A nanobody against a Rhodococcus anti-sigma factor

The starting design is a 113-residue nanobody that sits against two helical stretches of a Rhodococcus anti-sigma factor, mainly through its CDR2 loop. All structures and binding effects described here are model predictions, and experiments might show otherwise. Residues are numbered sequentially along each chain, not by an antibody scheme.

Target sequence: MPSAPEPEPGGAGIPTTLSVPALHAQLPVVRMLTEMVAMHSGCTLDQVSDLKLAVDQICTLLIDAAAPASEITCRFHGGREVFDIEVTATTVRPWRPAPDSLDWRIVELLADTVSASETPSPNGETAESTVKLSIGMPA

Starting nanobody: QVQLQESGGGLVQAGGSLRLSCAASGNIDSFGLMGWYRQAPGKEREFVAAISGSGRTIYADSVKGRFTISRDNAKNTVYLQMNSLKPEDTAVYYCASIGDNYWGQGTQVTVSS

In silico complex, binder last:
């Protein structure tokens, strides 16, 4: 493989993807990877703490709605100014966060931006549900 | 195991101010998402305010503009500054580590008219 220039310290640019069964028992693996990637990307310890809790809560909500035998996929991308996480699952029905729920307001507190979206799957009884979040990187 | 200890409750006249403190101790791996809840007699515990590890805050609508949550990470302490207090603010106030589901014992706040 050709050797690319080393990225700057702080890990900008290369996305990391994790797919695990959509099961609560997998949350420790998700938390560990979130911590490792966020720290490598240059997030502060306080930001890492917030991101771990945000991802854990998002994954919990999506797993509770997940179709049987499905996976949950987390995509992490550390840019120069923004750290992004995208969590996707196949849900048994259109999933939307309850926008006034404390659970969702806590997710919104833990990141600079949070959004949710869904795309119906071909069978019409499930959807691909995605939550995206971002946090500003320190200068 | 984390232990939370509230202090600063008491009796105050309507329109007055109080500052609650919540000191965390024990095996604290990180001092993350913290909050305050309250429970008035005969009512369910309700959310008051929260502060993230990065310092972002949210407030219940009933206290917004009157209460301020803050933190001192060096002391592992969270504060709730309560201004313009009303009789309806009378409750036991609980500090919580929301992510870990640890709770303090509560401190009584009583606002007389």
């Amino acid at each position: 493989m050709p050797s690319a220039p080393e990225p700057e310290p702080g890990g900008a640019g290369i996305p990391t993807t994790l797919s695990v069964p959509a099961l609560h028992a997998q949350l420790p693996v998700v938390r560990m990877l979130t911590e490792m990637v966020a720290m490598h990307s240059g997030c502060t310890l306080d930001q890492v703490s917030d991101l771990k809790l945000a991802v854990d809560q998002i994954c919990t909500l999506l797993i509770d709605a997940a179709a049987p035998a499905s996976e949950i996929t987390c995509r992490f991308h550390g840019g120069r100014e923004v750290f992004d996480i995208e969590v996707t699952a196949t849900t048994v029905r259109p999933w939307r966060p309850a926008p006034d729920s404390l659970d969702w307001r806590i997710v919104e507190l833990l990141a600079d931006t949070v959004s949710a979206s869904e795309t119906p799957s071909p069978n019409g009884e499930t959807a691909e549900s995605t939550v995206k979040l971002s946090i500003g990187m320190p200068a | 195991q984390v232990q939370l200890q509230e202090s600063g409750g008491g009796l105050v006249q309507a329109g007055g101010s109080l500052r609650l403190s919540c000191a965390a101790s024990g095996n604290i791996d990180s001092f993350g998402l913290m909050g305050w809840y309250r429970q008035a007699p005969g009512k369910e515990r309700e959310f008051v305010a929260a502060i993230s590890g990065s310092g972002r805050t949210i407030y219940a609508d009933s206290v917004k503009g009157r209460f301020t949550i803050s933190r001192d990470n060096a002391k592992n302490t969270v504060y709730l500054q309560m201004n313009s207090l009303k009789p309806e603010d009378t409750a036991v106030y609980y500090c919580a580590s929301i992510g870990d589901n640890y709770w303090g014992q509560g401190t009584q706040v009583t606002v007389s008219s």

Binder Gly53 and Ser54 hydrogen-bond to target Asp50. Binder Arg56 forms salt bridges with target Asp50 and Asp112 and lies against Leu109 and Ala111. Binder Ser52 and Ile58 also meet target Leu109, while Ile58 and the Tyr59 backbone engage target Arg105. Outside CDR2, binder Leu33 rests on target Leu53 and Ile106, and framework Phe47 on target Leu102. Every mutation is in the binder, and each variant is built on and compared with the running best, initially this design.

Ser54Pro/Gly99Arg replaces a serine bonded to target Asp50 and a CDR3 glycine that grazes target Leu53. The variant is a much poorer predicted binder. Arg99 gains a salt bridge to target Asp46, but Pro54 makes no steady contact and Gly53 also loses its bond to Asp50. Proline has neither a hydroxyl nor an amide hydrogen to donate, which may explain the loss.

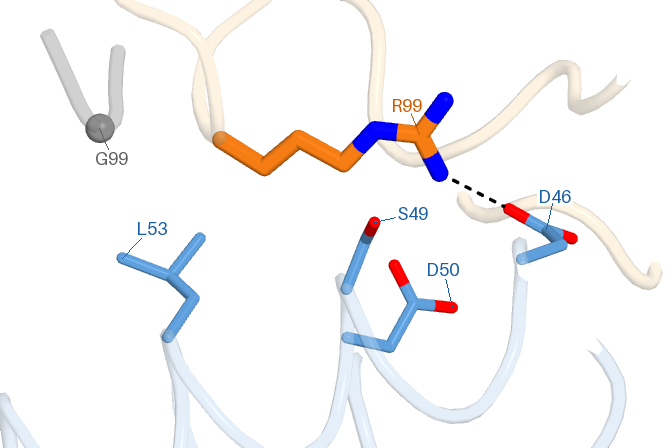
Gly99Arg near target Asp46, Ser49, Asp50 and Leu53, with the old side chain gray, the new one orange and target residues blue, as in all close-ups. The close-ups each come from a single predicted structure, whose polar contacts are dashed; the text counts only contacts that most of the models share.

Ser30Lys/Leu33Phe alters CDR1, where the serine brushes target Ser49 and the leucine meets target Leu53 and Ile106. By the model, this variant is far less likely to bind. It cannot be placed reliably on the target, so no contacts are available to explain the result.

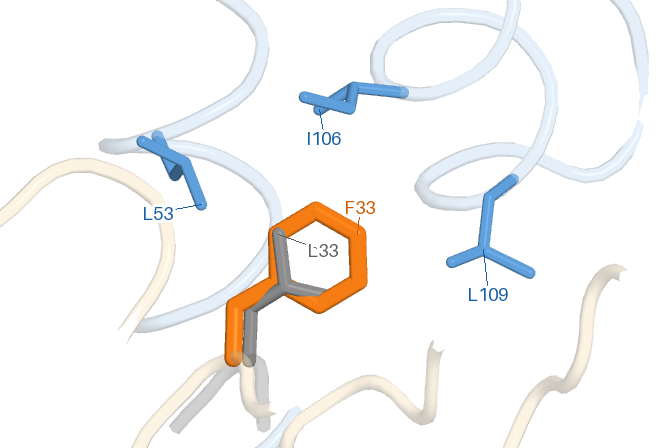
Leu33Phe with target Leu53, Ile106 and Leu109.

Leu33Tyr/Arg56Lys changes the same leucine along with the arginine that bridges target Asp50 and Asp112. The pair is expected to reduce affinity sharply, and the binding position is again uncertain. A ring may be too bulky at 33, or lysine may be unable to span two carboxylates; neither mutation is tested alone.

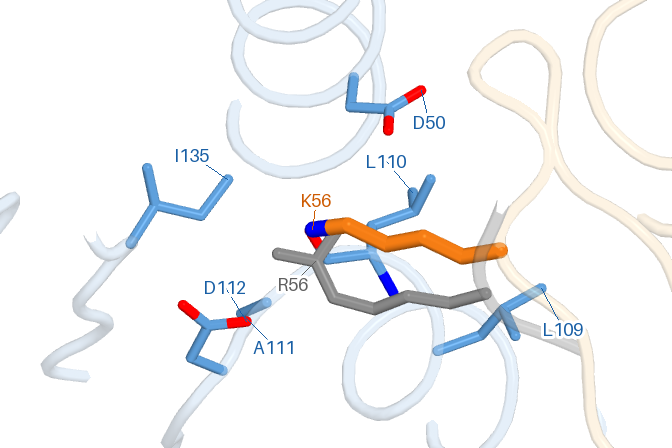
Arg56Lys with target Asp50, Leu109, Ala111 and Asp112.

Gly53Phe/Ser54Glu replaces two neighbors that both hydrogen-bond to target Asp50. The result is a far poorer predicted binder. Phe53 lies against target Asp46 and Glu54 bonds to target Gln47, but neither holds Asp50. Glu54 also brings a negative charge near target Asp112, which probably adds repulsion.

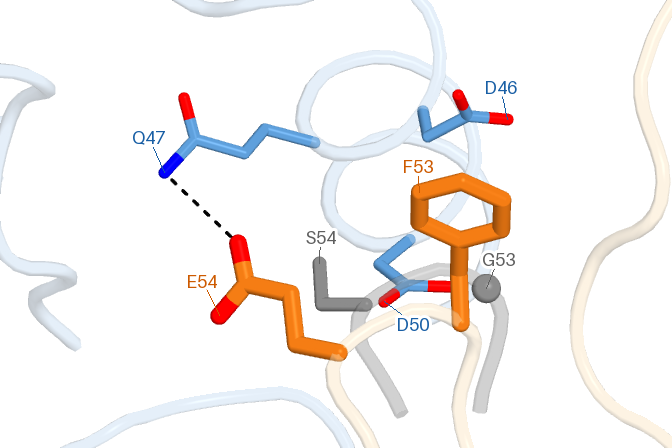
Gly53Phe/Ser54Glu with target Asp46, Gln47 and Asp50.

Gly53Ser/Ser54Phe substitutes the same two partners of Asp50 and is expected to reduce affinity. Ser53 bonds to target Asp46 and Asp50, and Phe54 reaches target Gln47, Leu51, Ile135 and Pro138. The nanobody shifts, however, and binder Phe47, Ser52 and Ile58 lose contact with target Leu102, Leu109 and Arg105, respectively. That may offset the gains.

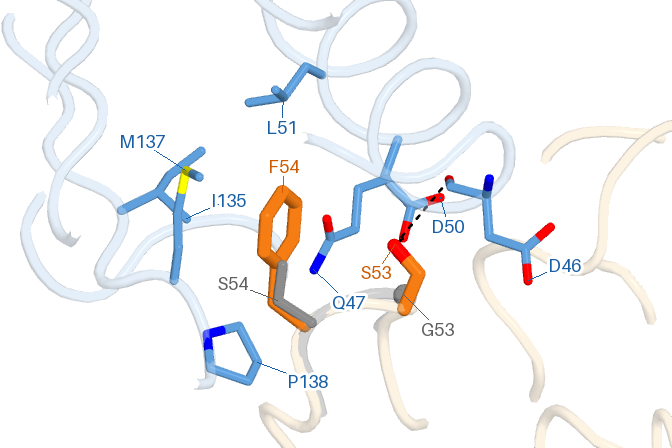
Gly53Ser/Ser54Phe with target Asp46, Gln47, Asp50, Leu51, Ile135 and Pro138, the old binder laid onto the new pose.

Phe31Asn/Gly53Ser changes a CDR1 residue with no steady target contact and the glycine whose backbone bonds to target Asp50. Predicted affinity is essentially unchanged, and the starting design remains the running best. Ser53 keeps that bond, touches target Asp46 and bonds to target Ser49, which Asn31 only skims. A small side chain appears to be tolerated at 53.

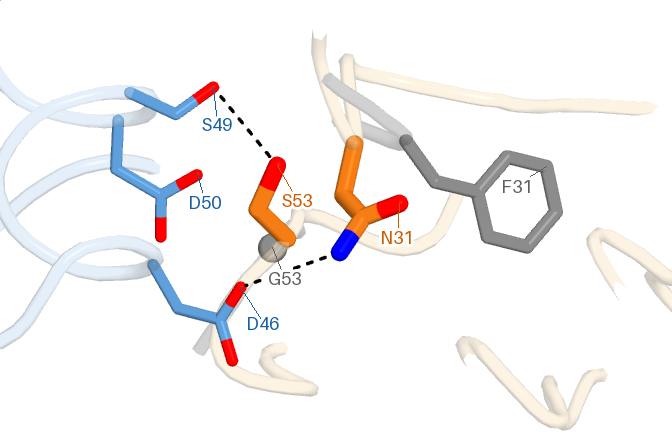
Phe31Asn/Gly53Ser with target Asp46, Ser49 and Asp50.

Ser54Tyr alone replaces the serine that holds target Asp50 through both backbone and side chain. The model finds the variant much less likely to bind. Tyr54 lies against target Gln47 and Asp50 and bonds to the backbone of Leu110 and Ala111, but both bonds to Asp50 disappear. The new bonds seem a poor substitute for those to a charged carboxylate.

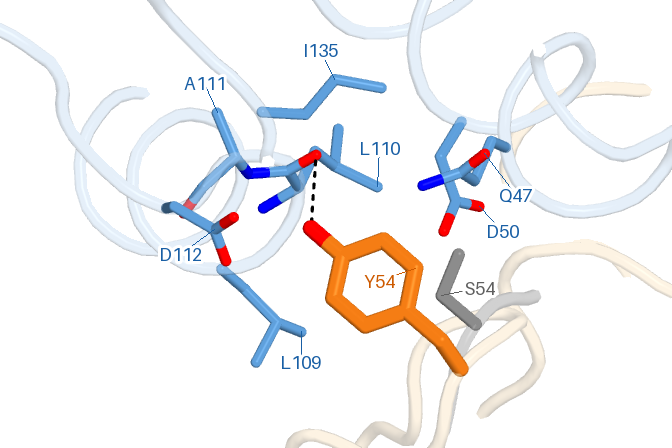
Ser54Tyr with target Gln47, Asp50, Leu110 and Ala111.

Ser54Thr/Gly55Ala changes that same partner of Asp50 and an adjacent glycine with no steady target contact. This variant is a better predicted binder and becomes the running best. Thr54 retains both bonds to Asp50 and adds contact with target Asp46 and Gln47, while binder Asn73 gains a hydrogen bond to Asp46. Threonine plausibly helps by adding a methyl group without giving up the hydroxyl. Ala55 makes no steady contact but could stiffen the loop, so the credit cannot be divided.

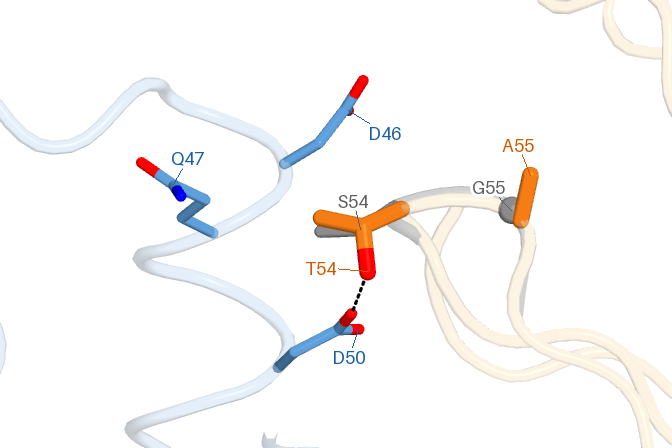
Ser54Thr/Gly55Ala with target Asp46, Gln47 and Asp50.

Ile58Met replaces a side chain that, in the new running best, rests only on target Leu109. The mutation is expected to enhance affinity and is carried forward. Met58 spans target Arg105, Ile106 and Leu109, although binder Ser52 loses its contact with Leu109. The longer, flexible chain probably conforms better to this helical surface.

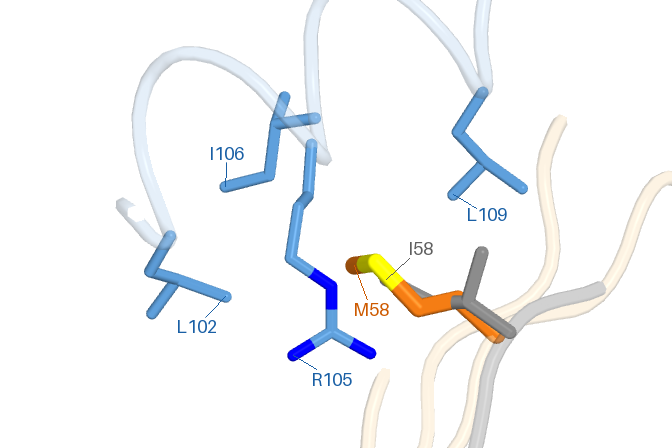
Ile58Met with target Leu102, Arg105, Ile106 and Leu109.

Met58Tyr puts a ring in place of the methionine lying across those three residues. By the model, binding becomes less likely. Tyr58 trades target Ile106 for Leu102, and the backbone bond from binder Tyr59 to target Arg105 is lost. The rigid ring may push this edge of the loop out of position.

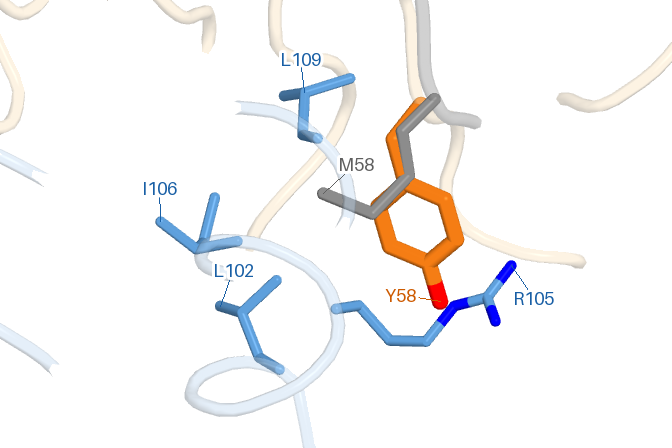
Met58Tyr with target Leu102, Arg105, Ile106 and Leu109.

Ser52Arg replaces a serine that now hydrogen-bonds to target Asp50. A large reduction in affinity is expected. Arg52 forms a salt bridge with Asp50 and touches target Leu109 and Leu110, but binder Gly53 loses its bond to Asp50 and Thr54 loses contact with target Asp46 and Gln47. Despite its complementary charge, the long side chain seems to displace its neighbors.

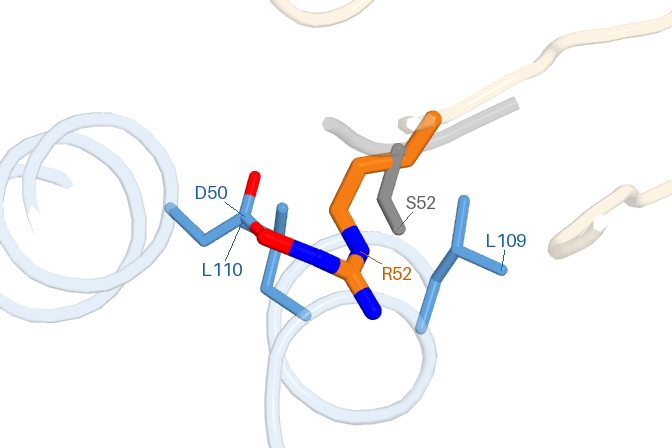
Ser52Arg with target Asp50, Leu109 and Leu110.

Thr54Tyr removes the threonine that bonds twice to target Asp50 and touches Asp46 and Gln47. The variant is a much poorer predicted binder. Tyr54 keeps the backbone bond and the Gln47 contact, but loses the side-chain bond and the Asp46 contact. As with Ser54Tyr, a hydroxyl at the far end of a ring appears unable to replace one near the backbone.

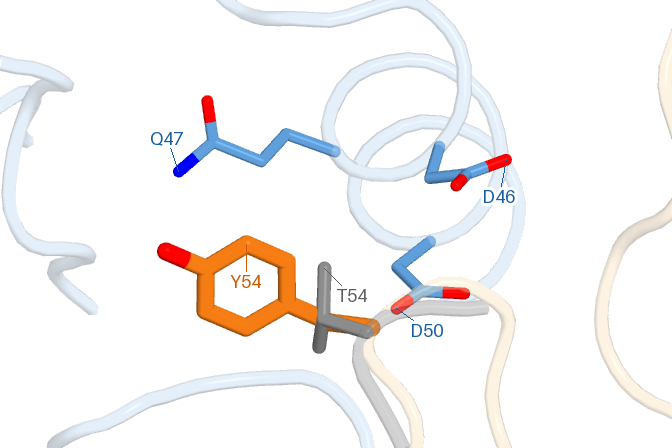
Thr54Tyr with target Asp46, Gln47 and Asp50.

Thr57Glu changes a residue that only grazes target Leu109. The variant is about as likely to bind, by the model, and is not kept. Glu57 is equally peripheral. Binder Lys64 no longer sits near the like charge of target Arg105, but this brings no evident benefit.

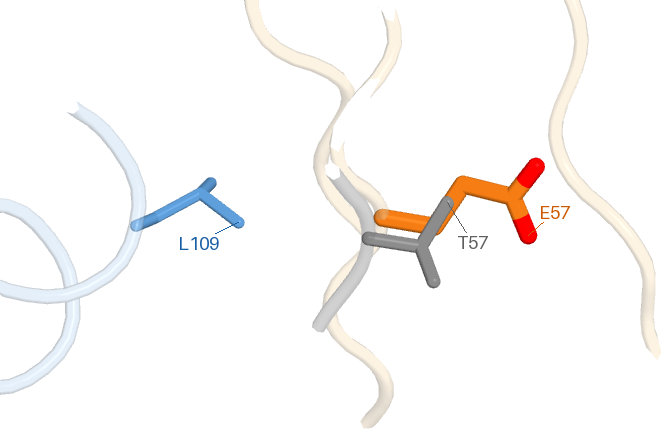
Thr57Glu with target Leu109.

Gly53Ala/Met58Leu alters the glycine bonded to target Asp50 and the methionine on target Arg105, Ile106 and Leu109. Together the mutations are expected to enhance affinity, giving a new running best. Ala53 preserves the backbone bond and adds contact with target Asp46, while Leu58 keeps Arg105 and Leu109 but gives up Ile106. The methyl at 53 may fill a small gap or steady the loop, though neither mutation is isolated.

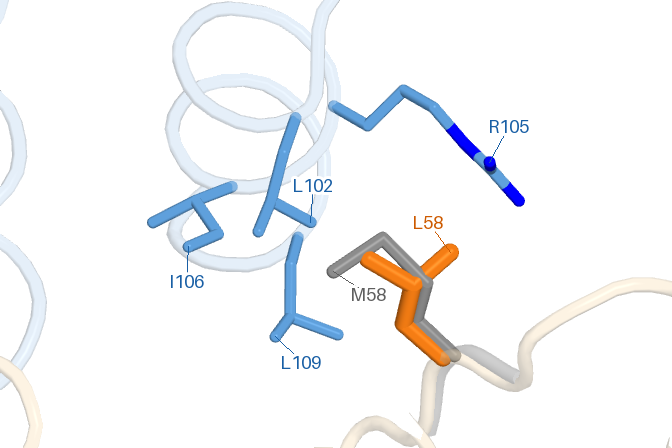
Met58Leu with target Leu102, Arg105, Ile106 and Leu109.

Gly32Ala/Leu58Ile changes a CDR1 glycine that brushes target Ser49 and the leucine on target Arg105 and Leu109. The outcome is a poorer predicted binder. Ala32 now rests on Ser49 and Ile58 has the same partners as leucine, so the contacts do not explain the decline. Isoleucine also trails methionine here, hinting that branching near the backbone fits less well, but Ala32 could be responsible.

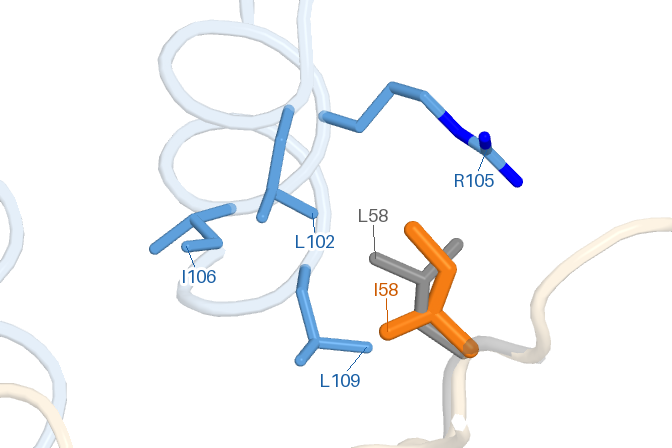
Leu58Ile with target Leu102, Arg105, Ile106 and Leu109.

Ser52Thr/Arg56Leu replaces the serine bonded to target Asp50 and the arginine paired with Asp50 and Asp112. Binding is far less likely, by the model. Both new residues meet target Leu109, and Thr52 also reaches Leu110, but the hydrogen bond and both salt bridges are gone. Nonpolar contact probably cannot compensate for leaving these acids with fewer partners.

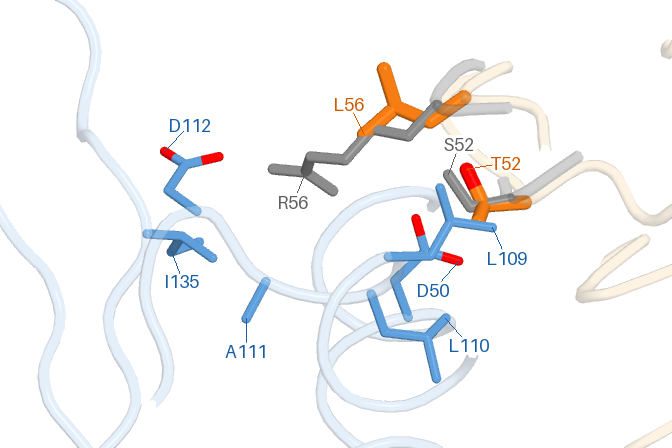
Ser52Thr/Arg56Leu with target Asp50, Leu109, Leu110 and Asp112.

Ala53Leu enlarges the alanine that touches target Asp46 and bonds through its backbone to Asp50. It is expected to reduce affinity. The leucine keeps both interactions, so the contacts offer no direct explanation, although extra hydrophobic bulk may suit this acidic surface poorly.

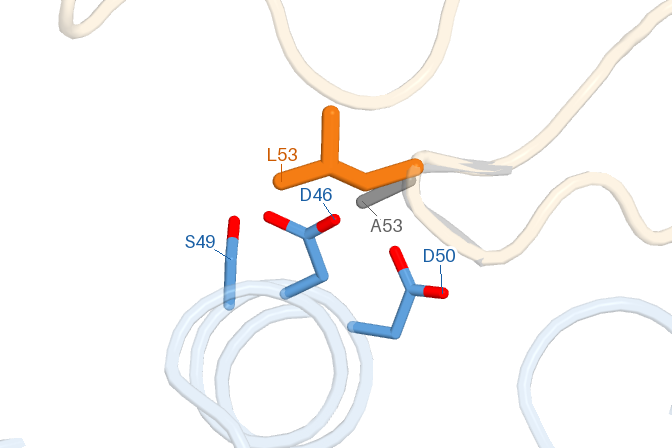
Ala53Leu with target Asp46, Ser49 and Asp50.

The best design overall carries Gly53Ala/Ser54Thr/Gly55Ala/Ile58Leu, all in CDR2. It is a far better predicted binder than the starting design, and its interface is modelled with confidence.

Final nanobody: QVQLQESGGGLVQAGGSLRLSCAASGNIDSFGLMGWYRQAPGKEREFVAAISATARTLYADSVKGRFTISRDNAKNTVYLQMNSLKPEDTAVYYCASIGDNYWGQGTQVTVSS

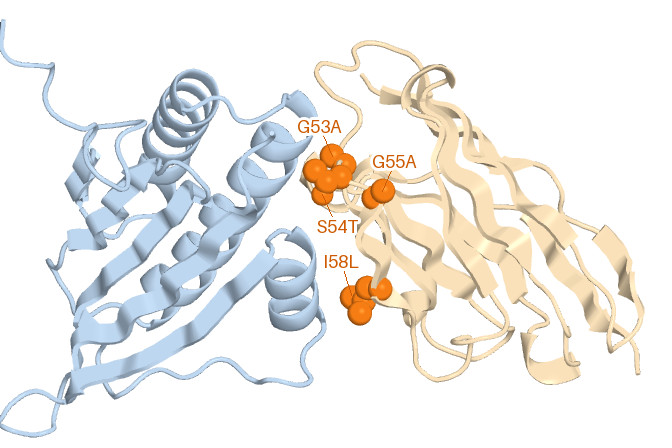
The final complex, with the target pale blue, the binder pale orange and side chains that differ from the start as orange spheres.

The predictions favor a compact CDR2 that surrounds target Asp50 with hydrogen-bond donors: serine at binder position 52, the backbone of a small residue such as alanine at 53, and threonine at 54, accompanied by Ala55. They favor keeping Arg56 to bridge target Asp50 and Asp112, although it is never changed alone. Position 58 does best with leucine or methionine against target Arg105 and Leu109, with the Tyr59 backbone bonded to Arg105. Binder Leu33 and Phe47 supply hydrophobic contact with target Leu53 and Leu102, respectively. The predictions disfavor bulky residues at 52 through 54 and tyrosine at 58 and, less certainly because other mutations accompany them, proline or glutamate at 54 and rings at 33. New contacts that come at the cost of the bonds to Asp50 are best avoided.